# Minibinder design against an XRE family transcriptional regulator

The target is an XRE family transcriptional regulator from Enhydrobacter aerosaccus, or possibly one domain of it.

Target sequence: MDMRKLVGRNVRRIRLKKGLTQEKLVDISGFSQQYISGLEQGNRNPTVVTVYEIANALGVSHLDLLRPPKRR

Starting binder sequence: SLEETKEFVISFVDIMLGDTEEVQKLKKKIEKAKNNKEVIKVIEELKKAAVSLVEEALASTKSKKYKEFLELNKKFFLEIMDYVIEELEESQ

Predicted starting complex, target first:
């Protein structure tokens, strides 16, 4: 799985788990609506610093956004 | 699949290590690898390169917070690369 897709899925999963809309994440993170939407779709190529900033807005570790799922 | 593993490794490196000349060379080696054993060899080179890059950044950085960030990223990178090696070894 491409890491861009993985990061996007993790951002969406955690955002939804915390009951946040994309609009709320935009407000909290300071990134644009276009960037947040593209990031969740896996259409952005974030640096680890950007992933860290998004994680802070979500209240989680950036490692939670980067960790691949275990195969079972 | 081998191609999915290459795609994961290349995209993970793009996020974690950036785009230095050394990193670019290693990404090209991943792209050209023909089997699991060749990918594992390049991953070992990537691990050494990651440690080197982080050590250089630590030596030039005064920020305690940024040093902690760098150390955490190094440990995580090594953990994930070892996981990929294990997966490749199991699928041979």
């Amino acid at each position: 799985m491409d890491m861009r897709k993985l990061v996007g899925r993790n951002v969406r999963r955690i955002r939804l788990k915390k009951g946040l809309t994309q609009e709320k994440l935009v407000d909290i993170s300071g990134f644009s609506q276009q960037y947040i939407s593209g990031l969740e779709q896996g259409n952005r190529n974030p640096t680890v610093v950007t992933v860290y900033e998004i994680a802070n807005a979500l209240g989680v570790s950036h490692l939670d956004l980067l960790r691949p799922p275990k195969r079972r | 699949s081998l191609e999915e593993t290459k795609e994961f490794v290349i995209s993970f490196v793009d996020i974690m290590l950036g785009d230095t000349e050394e990193v670019q060379k290693l990404k090209k080696k991943i792209e050209k690898a023909k089997n699991n054993k060749e990918v594992i060899k390049v991953i070992e080179e990537l691990k050494k390169a990651a440690v080197s890059l982080v050590e250089e950044a630590l030596a030039s950085t005064k920020s305690k917070k940024y040093k902690e960030f760098l150390e955490l990223n190094k440990k995580f990178f090594l953990e994930i690369m070892d996981y990929v090696i294990e997966e490749l070894e199991e699928s041979q």

All structures and outcomes described here are computed predictions that have not been verified by measurement.

## Helix 1 and the end of helix 4

The predicted outcome of changing binder glutamate 87 to aspartate is no real change in binding to the target. Glu87, on helix 4, forms a salt bridge with target Arg71, and Asp87 keeps it despite being one carbon shorter. Either acid seems able to reach the flexible arginine. The starting design remains the best so far.

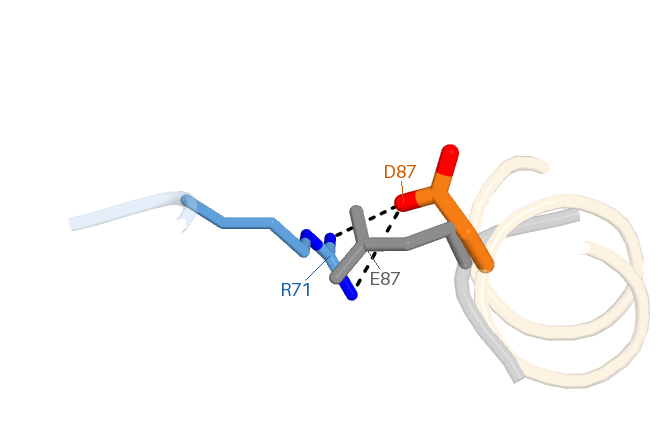
Glutamate 87 to aspartate beside target Arg71, with the old side chain in gray, the new one in orange and the target residue in blue. Each close-up shows one of several predicted models, with close polar atoms joined by dashes; only those that persist from model to model count as bonds in the text.

Modelled binding to the target, given phenylalanine 12 to tyrosine on binder helix 1, drops sharply. Both rings rest against target Met3, but in the variant binder Ile15 loses contact with target Leu66, and binder Glu79 loses its salt bridge to target Arg67. The added hydroxyl may be hard to accommodate in this nonpolar spot, shifting the binder enough to disturb other contacts. Phe12 stays.

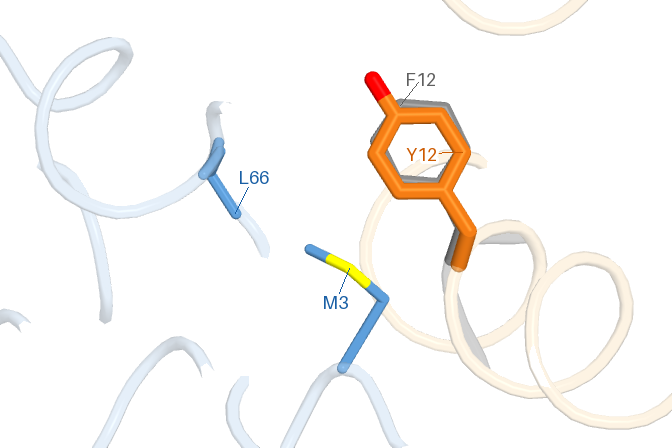
Phenylalanine 12 to tyrosine, shown with target Met3 and Leu66.

Against the target, the glutamate 90 to alanine form is predicted to perform on a par with the best design so far. Position 90 lies near the end of binder helix 4, where neither side chain makes a lasting contact with the target. That probably explains why removing the charge matters so little, and the substitution is not kept.

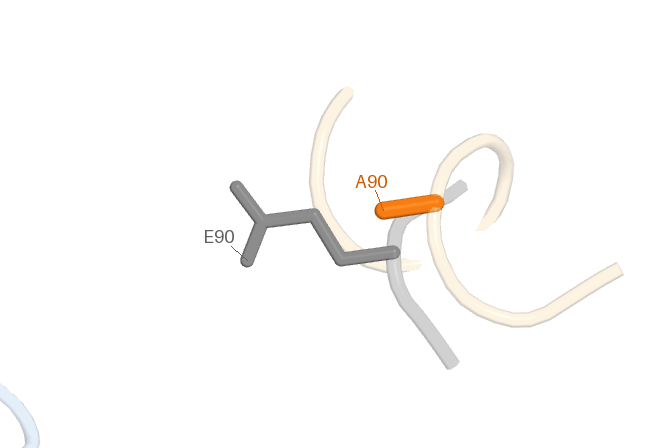
Glutamate 90 to alanine, with no target residue near enough to be drawn.

In the serine 11 to isoleucine variant, computed recognition of the target is poorer than in the best design so far. Ser11, on binder helix 1, lies against target Met3 and hydrogen bonds to its backbone. Isoleucine still touches Met3 and also reaches target Arg4, but it has no hydroxyl to make that bond. The added contact apparently fails to repay the loss, and Ser11 is retained.

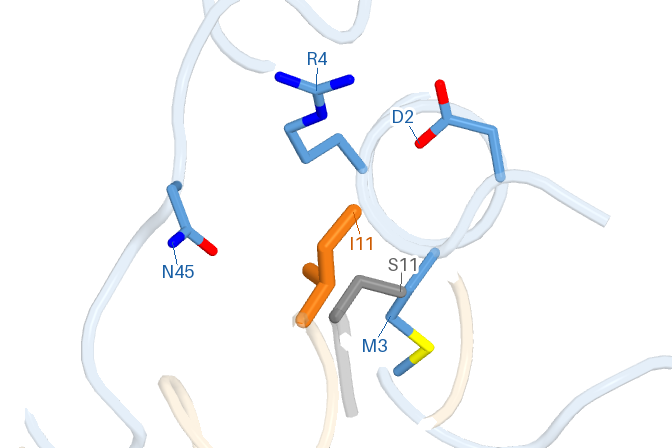
Serine 11 to isoleucine among target Asp2, Met3, Arg4 and Asn45.

## The middle of helix 4 and the rim of the interface

The asparagine 73 to tryptophan variant is predicted to show far weaker binding than the best design so far. Asn73, on binder helix 4, hydrogen bonds to target His62. With tryptophan there, the binder cannot be placed reliably on the target, so its new contacts are unknown. A plausible reading is that the bulky ring does not fit a site suited to a small polar amide. Asn73 stays.

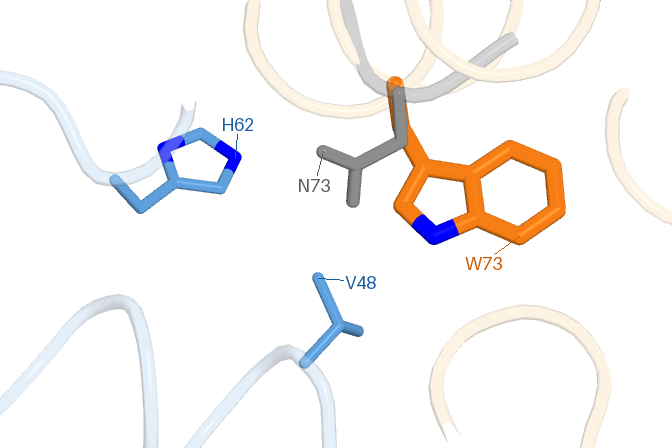
Asparagine 73 to tryptophan, overlaid on the earlier design's pose, with target Val48 and His62.

With aspartate 14 to serine on binder helix 1, predicted binding persists essentially unchanged relative to the best design so far. Asp14 only grazes target Asn45, and the smaller serine has no stable contact with the target. There seems to be little to lose at this peripheral position, and the design keeps Asp14.

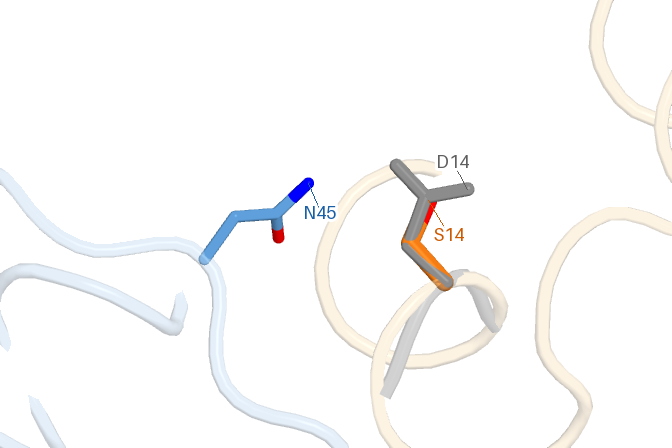
Aspartate 14 to serine near target Asn45.

The outcome of isoleucine 80 to glutamine, on binder helix 4, is a predicted gain in binding to the target. Ile80 sits against target Pro68, whereas Gln80 only brushes it, and the salt bridge from binder Glu79 to target Arg67 disappears as well. These contacts do not explain the gain, although a long polar side chain may be more comfortable beside the target's charged C-terminal loop. Gln80 is carried forward, and this variant becomes the best design so far.

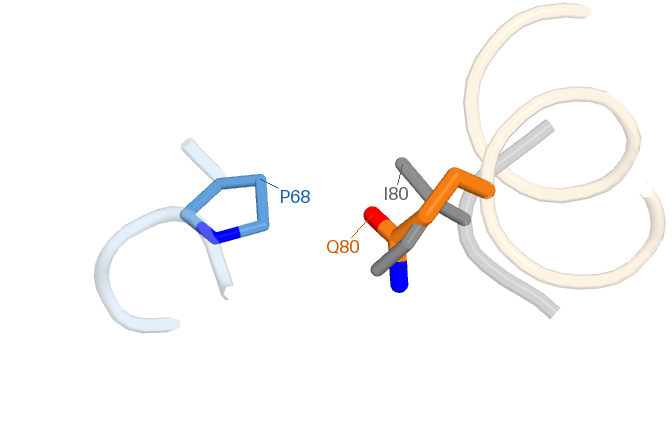
Isoleucine 80 to glutamine next to target Pro68.

Given glutamate 87 to asparagine, the expected binding of this updated binder drops. In the Gln80 design, binder Glu87 makes only glancing contact with target Arg71. Asn87 has no persistent target contact, and binder Ile15 also loses touch with target Leu66. Since the similarly sized aspartate is tolerated in the starting design, the missing negative charge is a likelier cause than the shorter reach. Glu87 is retained.

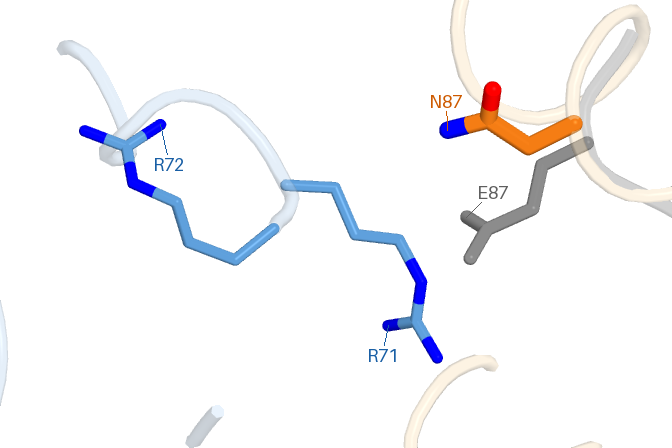
Glutamate 87 to asparagine, shown with target Arg71 and Arg72.

## Around target Met3 and the target's C-terminal stretch

Against the target, the serine 11 to valine form is modelled as performing far worse than the best design so far. Valine preserves the packing against target Met3 but gives up the hydrogen bond to its backbone, and binder Glu7 loses its contact with target Asp2. Valine and isoleucine are both branched and nonpolar, so their results together suggest that this position needs serine's hydroxyl, its small size, or both. Ser11 stays.

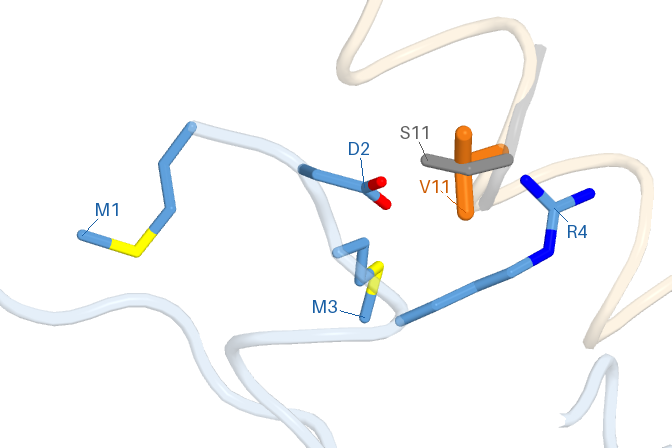
Serine 11 to valine beside target Met1, Asp2, Met3 and Arg4.

In the phenylalanine 76 to tyrosine variant, predicted recognition of the target is much poorer than in the best design so far. Phe76, on binder helix 4, nestles against target Leu63, Leu66 and Arg67. Tyrosine keeps the leucine contacts and adds a hydrogen bond to the backbone of Leu66, but no longer lies against Arg67. Satisfying the hydroxyl may pull the ring out of its preferred position, at a cost greater than the new bond is worth. Phe76 is retained.

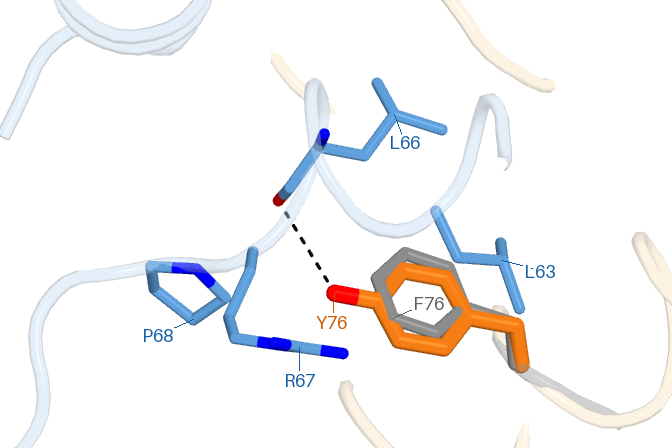
Phenylalanine 76 to tyrosine among target Leu63, Leu66, Arg67 and Pro68.

The glutamate 90 to alanine variant, now made alongside Gln80, is expected to bind about as well as the best design so far. As before, neither residue at this end of binder helix 4 engages the target in a sustained way, and Glu90 remains.

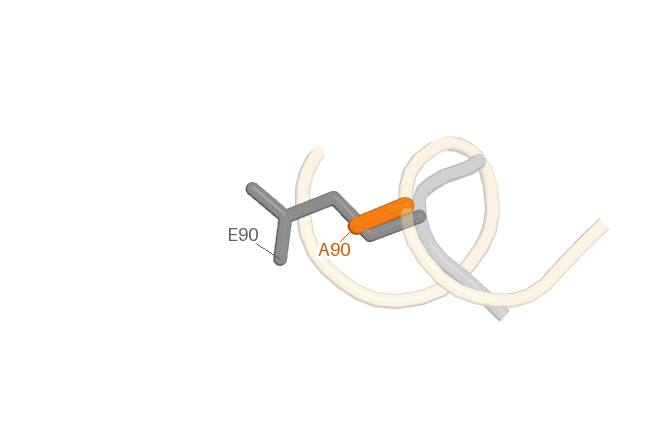
Glutamate 90 to alanine, with no target residue within drawing range.

With binder glutamine 80 to asparagine, computed binding deteriorates relative to the best design so far. The shorter amide settles against target Pro68, which glutamine hardly touches. Both isoleucine and asparagine thus make fuller contact with this proline and fare worse than glutamine, so that contact does not appear to be what the position rewards. Glutamine's combination of length and polarity may matter more, and Gln80 stays.

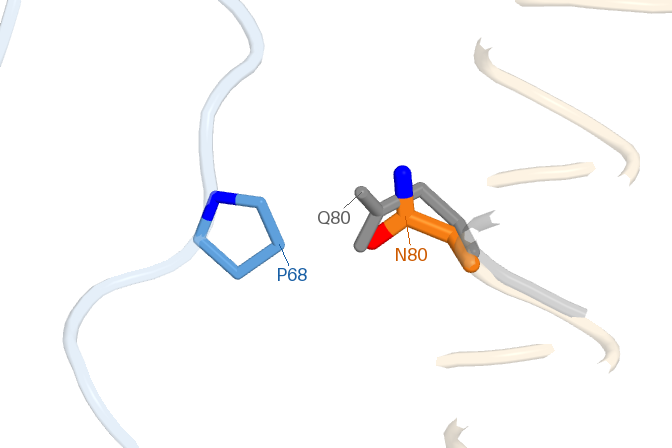
Glutamine 80 to asparagine next to target Pro68.

The modelled outcome of glutamate 87 to aspartate, this time in the Gln80 design, is no real change in binding. Binder Asp87 forms a salt bridge with target Arg71, where Glu87 only skims that residue, yet the closer pairing brings no clear benefit. Taken with the asparagine result, this suggests that a negative charge near the target's basic tail counts for more than its exact placement. Glu87 is kept.

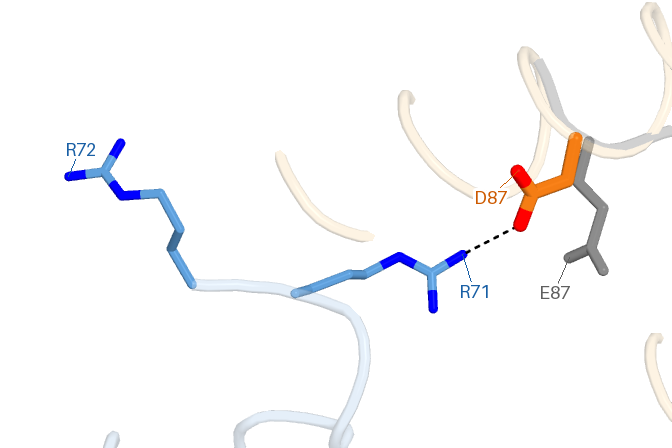
Glutamate 87 to aspartate, shown with target Arg71 and Arg72.

## The target's N-terminus and the length of helix 4

Predicted binding to the target, given glutamate 7 to leucine on binder helix 1, rises. Glu7 lies against target Asp2, which brings two negative charges close together. Leucine keeps that contact without the charge and also reaches target Met1. Elsewhere, binder Gln80 gains a hydrogen bond to target Arg71. Relief of repulsion, added nonpolar packing and the new bond may all contribute, though their shares cannot be separated. Leu7 is carried forward with Gln80 in the new best design so far.

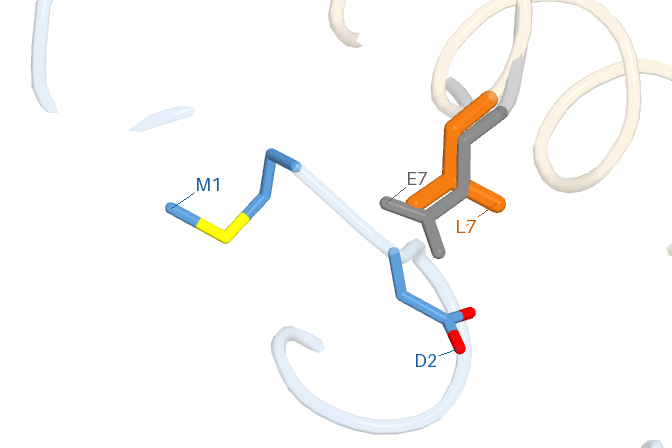
Glutamate 7 to leucine beside target Met1 and Asp2.

Against the target, the phenylalanine 76 to arginine form is predicted to perform far worse than the best design so far. Binder Phe76 covers target Leu63, Leu66 and Arg67, while the arginine variant yields no trustworthy arrangement of the complex from which to read contacts. Arginine would put a positive charge on the leucines and next to target Arg67, probably a poor match on both counts. Phe76 stays.

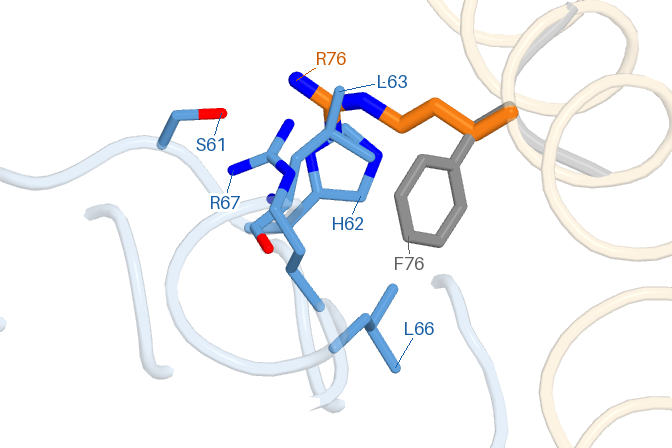
Phenylalanine 76 to arginine, overlaid on the earlier design's pose, with target Ser61, His62, Leu63, Leu66 and Arg67.

In the glutamate 90 to alanine variant of the design carrying Leu7 and Gln80, computed recognition of the target is about equal to that of the best design so far. Binder position 90 again has no steady partner on the target with either side chain, and the substitution is not adopted.

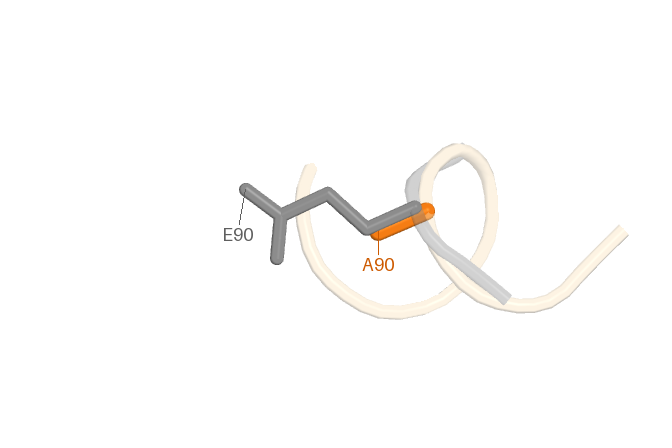
Glutamate 90 to alanine, with the target too distant for any of its residues to be drawn.

## The whole interface

The best design overall combines isoleucine 80 to glutamine with glutamate 7 to leucine. It is predicted to bind far better than the starting design, and its interface is modelled with confidence.

Final binder sequence: SLEETKLFVISFVDIMLGDTEEVQKLKKKIEKAKNNKEVIKVIEELKKAAVSLVEEALASTKSKKYKEFLELNKKFFLEQMDYVIEELEESQ

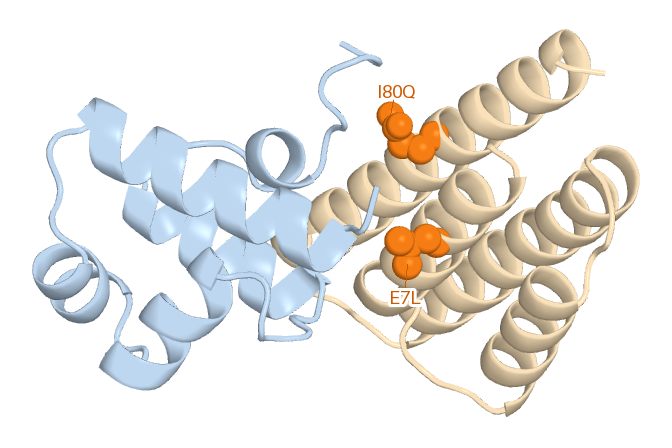
The final complex, with the target in pale blue, the binder in pale orange and the substituted side chains Leu7 and Gln80 as orange spheres.

On binder helix 1, the predictions favor a largely nonpolar face. Phe8, Phe12 and Ile15 gather around target Met3, while Ile15 and Met16 meet target Val48, with a backbone hydrogen bond between Ile15 and Val48. Position 11 does best as a small serine that can bond to the backbone of target Met3, and position 7 prefers leucine to an acid beside target Met1 and Asp2.

On binder helix 4, they favor phenylalanine at 76 over target Leu63 and Leu66, and a small polar asparagine at 73 facing target His62. Near target Arg71, they favor the long polar glutamine at 80 and either acid at 87. Binder Phe69 also rests on target Val48, Val49, Tyr52 and His62, binder Leu72 on target Leu63, and binder Tyr83 on target Arg71. These binder residues, like Phe8, Ile15 and Met16, are never varied, so their importance is inferred from contacts alone. Binder positions 14 and 90 appear indifferent to the substitutions tried.

The predictions argue against tyrosine in place of binder Phe12 or Phe76, branched nonpolar residues at 11, a bulky ring at 73, a positive charge at 76, a shorter amide at 80 and a neutral amide at 87. They also caution against judging a substitution by a new hydrogen bond or packing contact alone, since several variants gain one and are still expected to bind more weakly.